Biochemist: The target is a putative transcriptional regulator from Enterobacteriaceae, or possibly one domain of it: MQREDVLGEALKLLELQGIANTTLEMVAERVDYPLDELRRFWPDKEAILYDALRYLSQQIDVWRRQLMLDETQTAEQKVAGTLSGVIGVR

The starting binder is a nanobody: QVQLQESGGGLVQAGGSLRLSCAASGNTDSIIGAGWYRQAPGKERELVAGIVSLIGTGYADSVKGRFTISRDNAKNTVYLQMNSLKPEDTAVYYCAVVVLPTRGSPEAEEYWGQGTQVTVSS

Computed backbone of the complex, before any changes:
């Protein structure tokens, strides 16, 4: 299991059903990995969603800068508000 | 492995409108961004509009207020509505998508369509 594979599946769940309907258990099932083992890396939902959104931002950074995707009410900003400001870095 | 098919280009008078479409097929589950580049003769390729999963939409300053990007997830299709067209919008327009890395590929990849010509006459 690679970290990026897990974060990618977390992002897919977020897009499909939103923050409220996404659980760490669902991510564990999608990557076919024991929940207890996953919790050693991400103790809770907030931990994995924080890392997933940072991963997303890194993968799309060129487009973010060129298009100035700084809209105040984006889904990313709403999640970041819950998870304390990580999206504003850079 | 994503395949992109653009359509909707053509010749239009200044002040007119066109709608470009880009249909995506293949492994579309990992698409995190979809958008449009353009390249005019003798100029650098330019990203003009994009929609990014969980983030939103963005535009280059040169097209803000005139172009609108949208997406139909059921059809895996992204659209660029181009209004109030000017001769300087004349270019080949390329659909592009950004795909998350898969196992064995450590970096995100960008896939491009073959392009569709837009020509705006004065």
């Amino acid at each position: 299991m690679q970290r990026e594979d897990v974060l990618g599946e977390a992002l897919k769940l977020l897009e499909l059903q939103g923050i409220a309907n996404t659980t760490l258990e669902m991510v564990a099932e999608r990557v076919d990995y024991p929940l207890d083992e996953l919790r050693r890396f991400w103790p809770d939902k907030e931990a994995i969603l924080y890392d997933a959104l940072r991963y997303l931002s890194q993968q799309i950074d060129v487009w973010r800068r060129q298009l100035m995707l700084d809209e105040t009410q984006t889904a990313e900003q709403k999640v970041a508000g819950t998870l304390s400001g990580v999206i504003g870095v850079r | 492995q994503v395949q992109l098919q653009e359509s909707g280009g053509g010749l239009v008078q200044a002040g007119g409108s066109l709608r470009l479409s880009c249909a995506a097929s293949g492994n579309t589950d990992s698409i995190i961004g979809a958008g449009w580049y353009r390249q005019a003769p003798g100029k650098e390729r330019e990203l003009v509009a994009g929609i990014v999963s969980l983030i939103g939409t963005g535009y280059a300053d040169s097209v803000k207020g005139r172009f609108t990007i949208s997406r139909d997830n059921a059809k895996n299709t992204v659209y660029l509505q181009m209004n109030s067209l000017k001769p300087e919008d004349t270019a080949v327009y390329y659909c592009a998508v950004v795909v998350l890395p898969t196992r064995g590929s450590p970096e995100a990849e960008e896939y491009w369509g073959q392009g569709t010509q837009v020509t705006v006459s004065s």

Where does it sit on the target?

Structural biologist: On a mostly helical surface, where the target's L56, I60 and W63 form a hydrophobic patch, with K12 and E15 offering polar contacts. Structures and binding changes alike come from computational prediction, not measurement. Numbering runs sequentially along each chain, without an antibody scheme.

Biochemist: The first round makes G50->K and I55->M in CDR2. How do you rate them?

Structural biologist: G50 grazes the target's W63, L67 and L69, and I55 rests against its L56. The pair is predicted to be harmful, so the start remains the running best. K50 hydrogen-bonds to the target's L67 backbone and M55 adds target S57, but the binder's L47 loses target W63, V98 loses target I60, and R103 loses its salt bridge to target D5. Those losses may outweigh the gains.

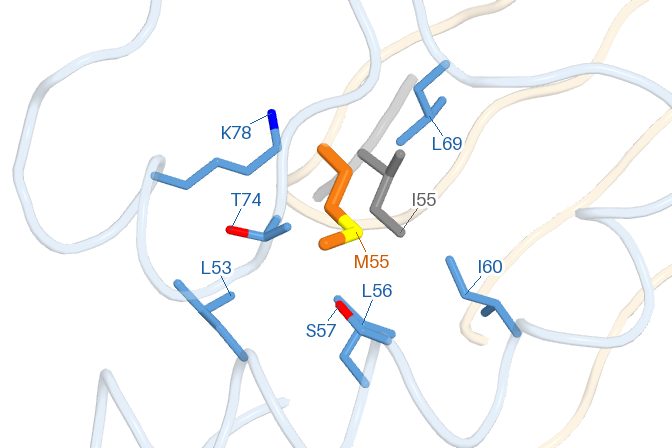
I55->M near target L56 and S57, with the old side chain gray, the new one orange and target residues blue. Each close-up shows one of several predicted models, with close polar atoms joined by dashes; the text follows the consensus of the predictions, so the two can differ.

Biochemist: What do A34->W and Y59->W do to the modelled binding strength?

Structural biologist: Beforehand, A34 in CDR1 only brushes target W63, and Y59 in CDR2 brushes target L67. Predicted binding increases, and both changes are kept. W59 forms a backbone-to-backbone hydrogen bond with target M68, while W34 makes only light contact. The binder's D61 also settles against M68, and its D29 gains a salt bridge to target K12. A better fit along the M68 loop may help, though neither change is tested alone.

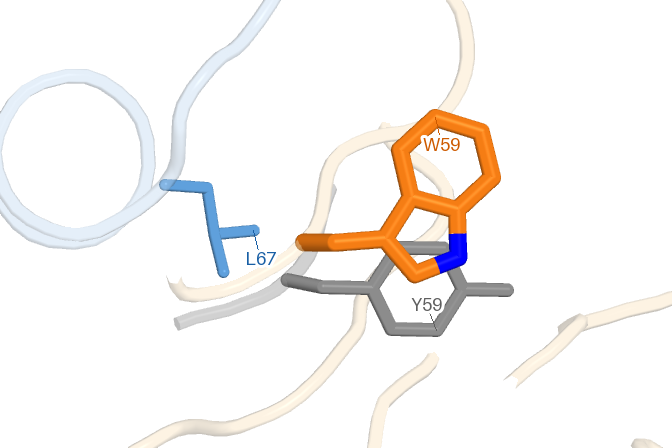
Y59->W beside target L67.

Biochemist: Which is predicted to bind more tightly, the running best or a variant with G33->L and I55->F?

Structural biologist: G33 in CDR1 skims the target's I60 and W63, and I55 contacts its L56. The running best is predicted to win by far. L33 meets target W63 and F55 adds target S57 and I60, but CDR3 suffers: E110 and A108 lose their hydrogen bonds to target W63 and Q59, and V98 leaves I60. The added bulk may displace that loop.

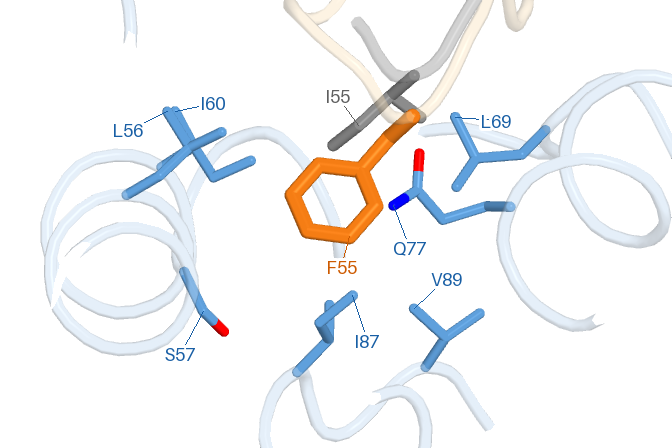
I55->F near target L56, S57 and I60.

Biochemist: Does G50->H alone make a better or a worse binder in the prediction?

Structural biologist: The glycine lies lightly against target W63 and L67. The prediction is a far worse binder, so G50 stays. Histidine scarcely contacts target W63 and R64, and the pose shifts, breaking the binder's D29 salt bridge, its W59 backbone bond and its L47 packing against target W63. Both replacements here appear in losing variants, suggesting little room for a large side chain.

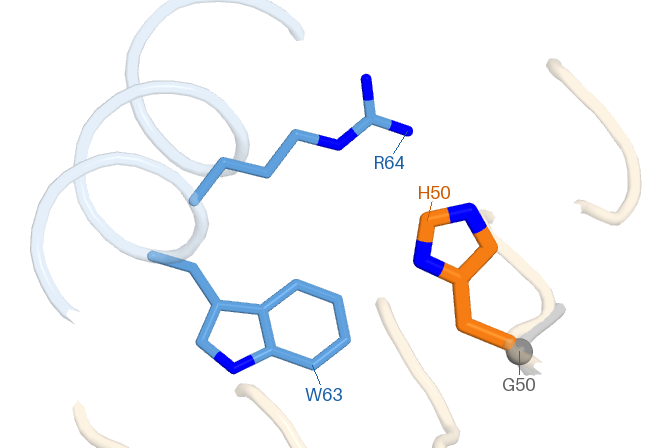
G50->H near target W63 and R64, with the old binder laid onto the new pose.

Biochemist: Is V52->I enhancing, neutral or detrimental for predicted affinity?

Structural biologist: V52 in CDR2 sits against target I60. The computed effect is enhancing, and the change is carried forward. Isoleucine keeps I60 and also reaches the target's W63 and R64. One extra carbon probably fills spare space on the hydrophobic patch while preserving valine's branched shape.

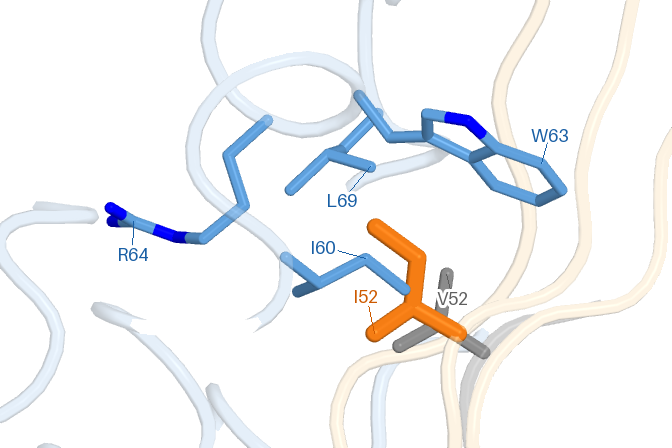
V52->I among target I60, W63 and R64.

Biochemist: How do you rate T57->A with P106->G?

Structural biologist: T57 in CDR2 shares a backbone hydrogen bond with target D70, and P106 in CDR3 grazes target Q59. Beneficial, the prediction says, so both join the running best. Yet A57 only skims the target's M68, L69 and D70, G106 remains marginal, and the binder's P101 loses its packing against Q59. The contacts don't explain this gain.

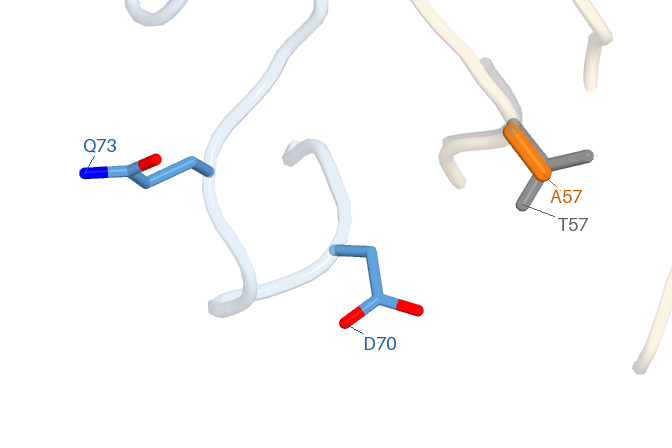
T57->A near target D70 and Q73.

Biochemist: What is the impact of A108->L?

Structural biologist: A108 in CDR3 nestles against target Q59 and hydrogen-bonds to it through the backbone. Predicted binding strength falls sharply, so alanine stays. Leucine contacts target Q59 and I60, but the hydrogen bond goes, as does the packing of binder L100 against Q59. A small side chain probably lets the backbone approach closely enough to bond.

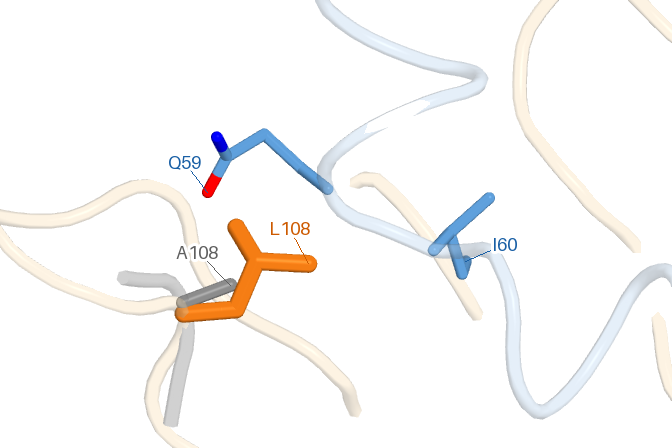
A108->L beside target Q59 and I60.

Biochemist: How does G33->K with G104->K compare with the running best?

Structural biologist: G33 lies at the edge of target I60 and W63, and G104 in CDR3 brushes target Q2 and D5. The running best is expected to bind far more tightly. The variant cannot be placed reliably, so there are no new contacts to interpret. A long, charged residue at 33 may suit the hydrophobic patch poorly, but either lysine could be responsible.

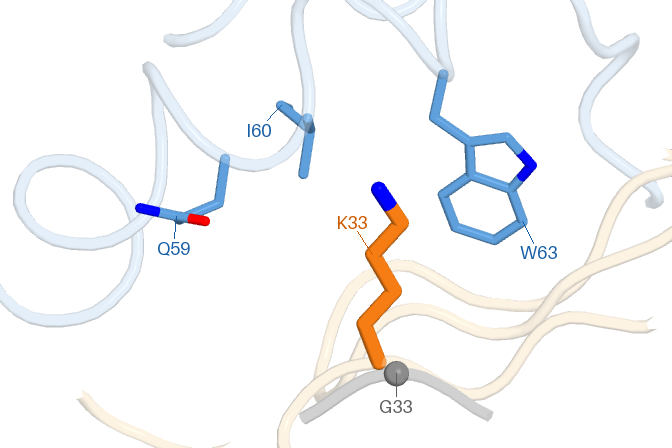
G33->K near target Q59, I60 and W63.

Biochemist: Better or worse with L54->D and A108->L?

Structural biologist: L54 in CDR2 tucks among the target's L14, L53 and L56, while A108 holds target Q59. Far worse in the prediction, and both are dropped. The pose is again uncertain. Burying a carboxylate among leucines should be costly, but A108->L already does great harm alone, so the aspartate's share is unknown.

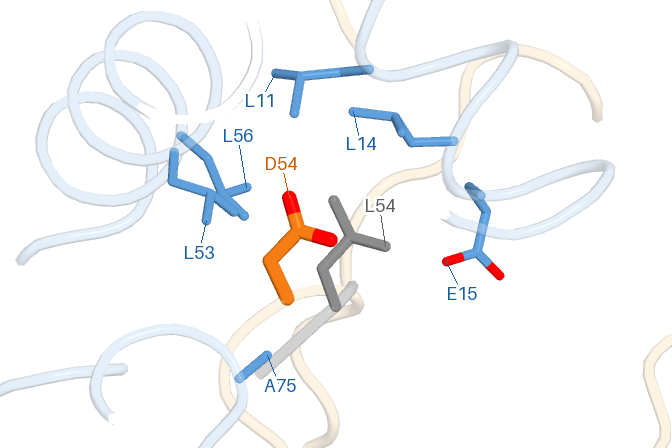
L54->D near target L14, L53 and L56, with the variant laid onto the earlier design's pose.

Biochemist: How would you classify I55->M with E110->Q?

Structural biologist: I55 leans on target L56, and E110 in CDR3 hydrogen-bonds to target W63. The modelled effect is about neutral, leaving the running best in place. M55 contacts target L56, S57 and R64, and Q110 keeps the hydrogen bond. Methionine seems tolerated, which casts suspicion on G50->K in the first round, although the background differs.

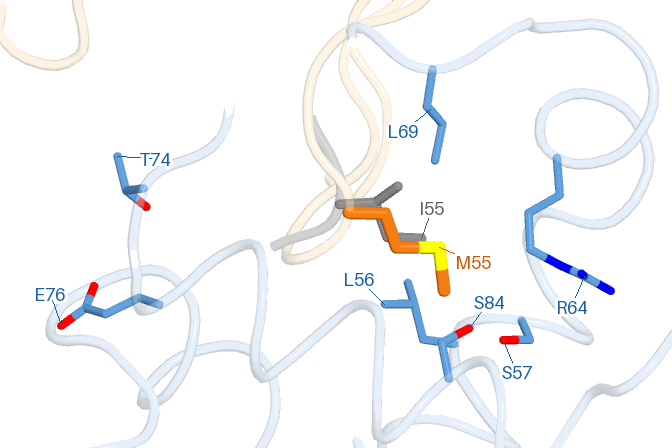
I55->M near target L56, S57 and R64.

Biochemist: What is your rating of I32->L with S53->R?

Structural biologist: I32 in CDR1 covers target L56 and I60, and S53 in CDR2 hydrogen-bonds to target E15. Very harmful, by prediction, so neither is kept. R53 makes a salt bridge with E15, but L32 trades target I60 for Q59, and binder L100 loses Q59. Poorer hydrophobic fit or arginine's bulk could be the cost; a new salt bridge is no guarantee of improvement.

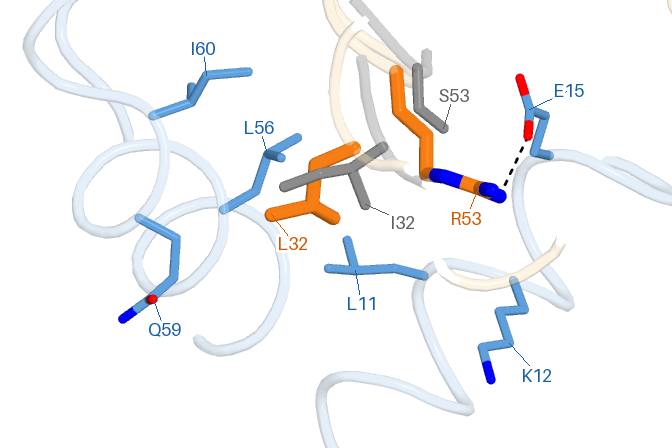
I32->L and S53->R near target E15, L56, Q59 and I60.

Biochemist: What happens to predicted binding with S30->V and E107->S?

Structural biologist: S30 in CDR1 hydrogen-bonds to target K12, while E107 in CDR3 hardly reaches target Q59. Computed binding strength decreases, and the pair is discarded. Both new residues merely graze those partners. Valine has no hydroxyl to accept lysine's hydrogen bond, which is the likeliest cause.

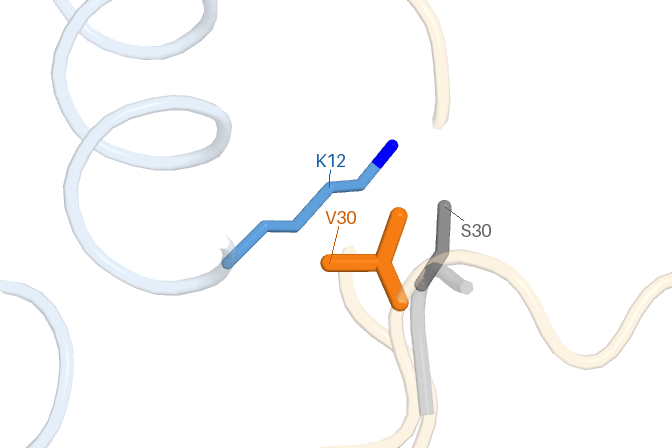
S30->V beside target K12.

Biochemist: Which is expected to be tighter, S30->I with R103->M or the running best?

Structural biologist: S30 has that bond to target K12, and R103 in CDR3 now only brushes target D5. The prediction favors the running best. I30 presses against K12 without a hydrogen bond, and M103 stays peripheral. Two losing variants now lack the serine's bond, suggesting it matters, though each carries a second change.

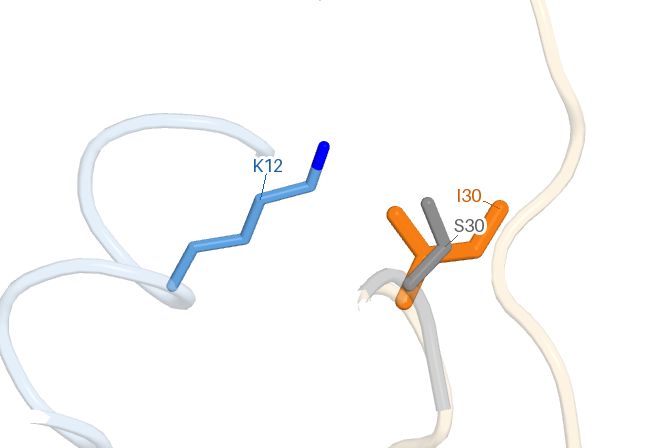
S30->I beside target K12.

Biochemist: Are G33->V and E110->I expected to give a better or a worse binder?

Structural biologist: G33 skims target I60 and W63, and E110 bonds to W63. A worse one is predicted, so neither stays. V33 meets W63, but I110 has no stable target contact, and the binder's L47, L54 and I55 lose target W63, L53 and L56, respectively. Crowding at 33 and the missing hydrogen bond may both contribute.

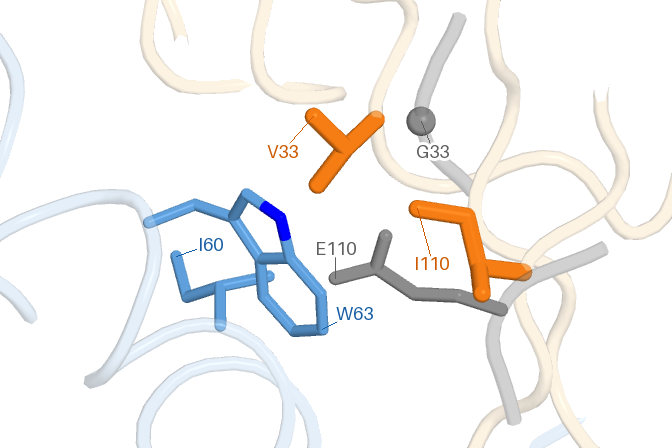
G33->V and E110->I near target I60 and W63.

Biochemist: How would you classify E107->N?

Structural biologist: E107 makes only glancing contact with target Q59. The predicted effect is roughly neutral, and the change is not adopted. Asparagine is just as marginal, so the negative charge here seems to contribute little.

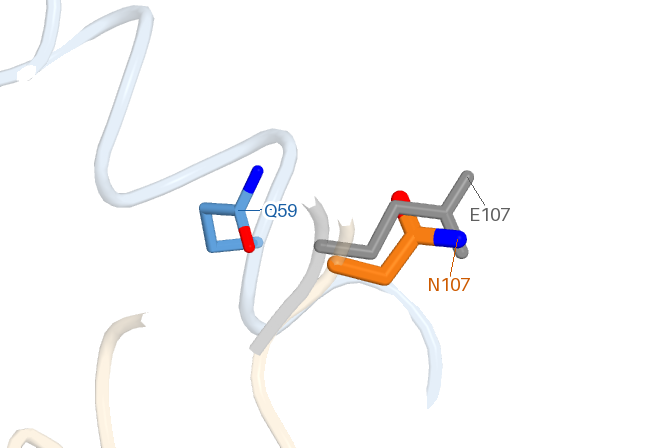
E107->N near target Q59.

Biochemist: How do you rate E110->Q on its own?

Structural biologist: E110 hydrogen-bonds to target W63. Most likely neutral, by prediction, and the running best keeps glutamate. Glutamine preserves the bond, presumably accepting it from the indole NH. This position appears to need an acceptor more than a charge.

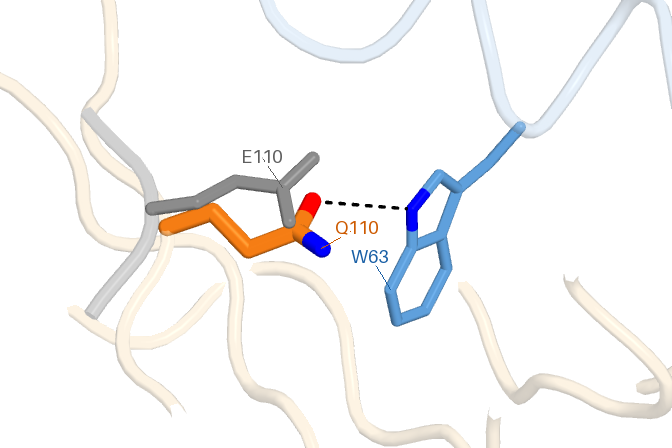
E110->Q beside target W63.

Biochemist: What is the impact of D29->S with L54->F?

Structural biologist: D29 in CDR1 by now only grazes target K12, and L54 sits among target L14, L53 and L56. Modelled binding weakens, so both are left out. S29 remains marginal, while F54 keeps those leucines and adds target L11 and E15. The extra contacts don't explain the decline; the ring may fit awkwardly, or the charge near K12 may be missed.

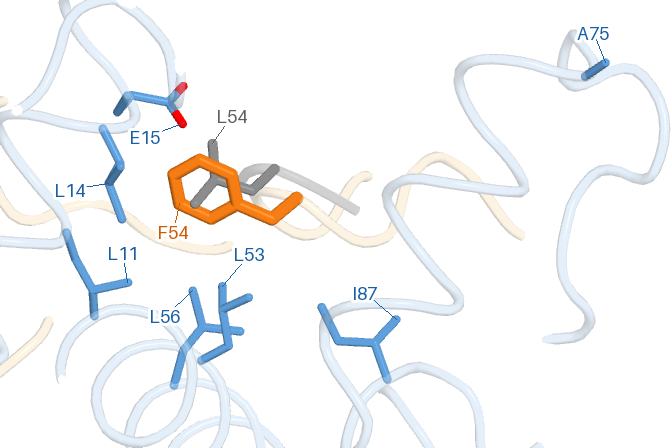
L54->F among target L11, L14, E15, L53 and L56.

Biochemist: And I55->G against the running best?

Structural biologist: I55 rests on target L56. The running best is predicted to bind more tightly. Glycine gives up L56 and only skims target L69 and I87. Lost hydrophobic packing, perhaps with a looser loop, would fit both this result and the tolerance for methionine.

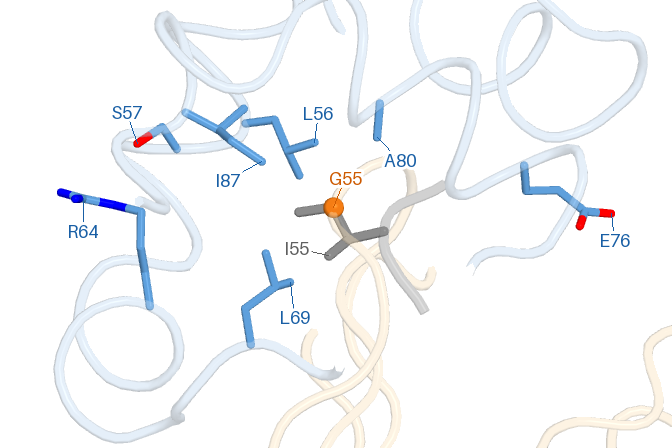
I55->G near target L56, L69 and I87.

Biochemist: Which design is best overall?

Structural biologist: The one carrying A34->W, V52->I, T57->A, Y59->W and P106->G. It is predicted to bind far better than the start, with a confidently modelled interface: QVQLQESGGGLVQAGGSLRLSCAASGNTDSIIGWGWYRQAPGKERELVAGIISLIGAGWADSVKGRFTISRDNAKNTVYLQMNSLKPEDTAVYYCAVVVLPTRGSGEAEEYWGQGTQVTVSS

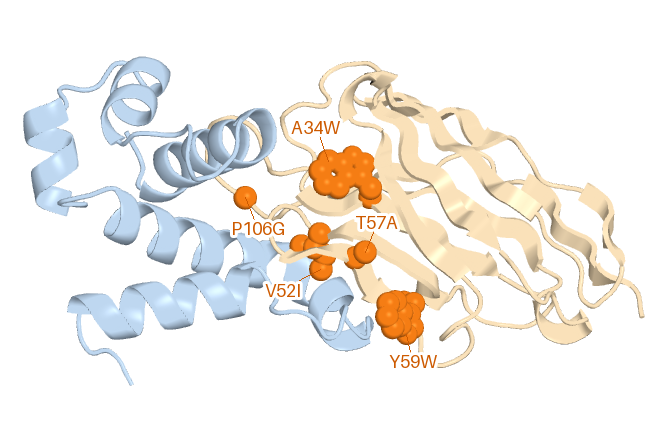
The final complex, with the target pale blue, the binder pale orange and side chains that differ from the start as orange spheres.

Biochemist: So what does this target want from a binder?

Structural biologist: The predictions favor aliphatic side chains over its hydrophobic surface: the binder's I32, I52 and V98 around target I60, L47 on target W63 and L67, and L54 and I55 around target L56. Isoleucine at 52 is the one gain traced to a single change.

They also favor keeping the surrounding polar contacts: S30 to target K12, S53 and R71 to target E15, and Y37 plus glutamate or glutamine at 110 to target W63. Backbone bonds join the binder's W59 to target M68 and its A108 to target Q59.

They argue for small residues at binder positions 50 and 108, and against stripping the side chain from 55. Less certainly, since those changes come in pairs, they disfavor bulk at 33, hydrophobic residues at 30 or 110, and a charge or ring at 54. Added contacts tend not to pay when existing hydrogen bonds or packing are lost.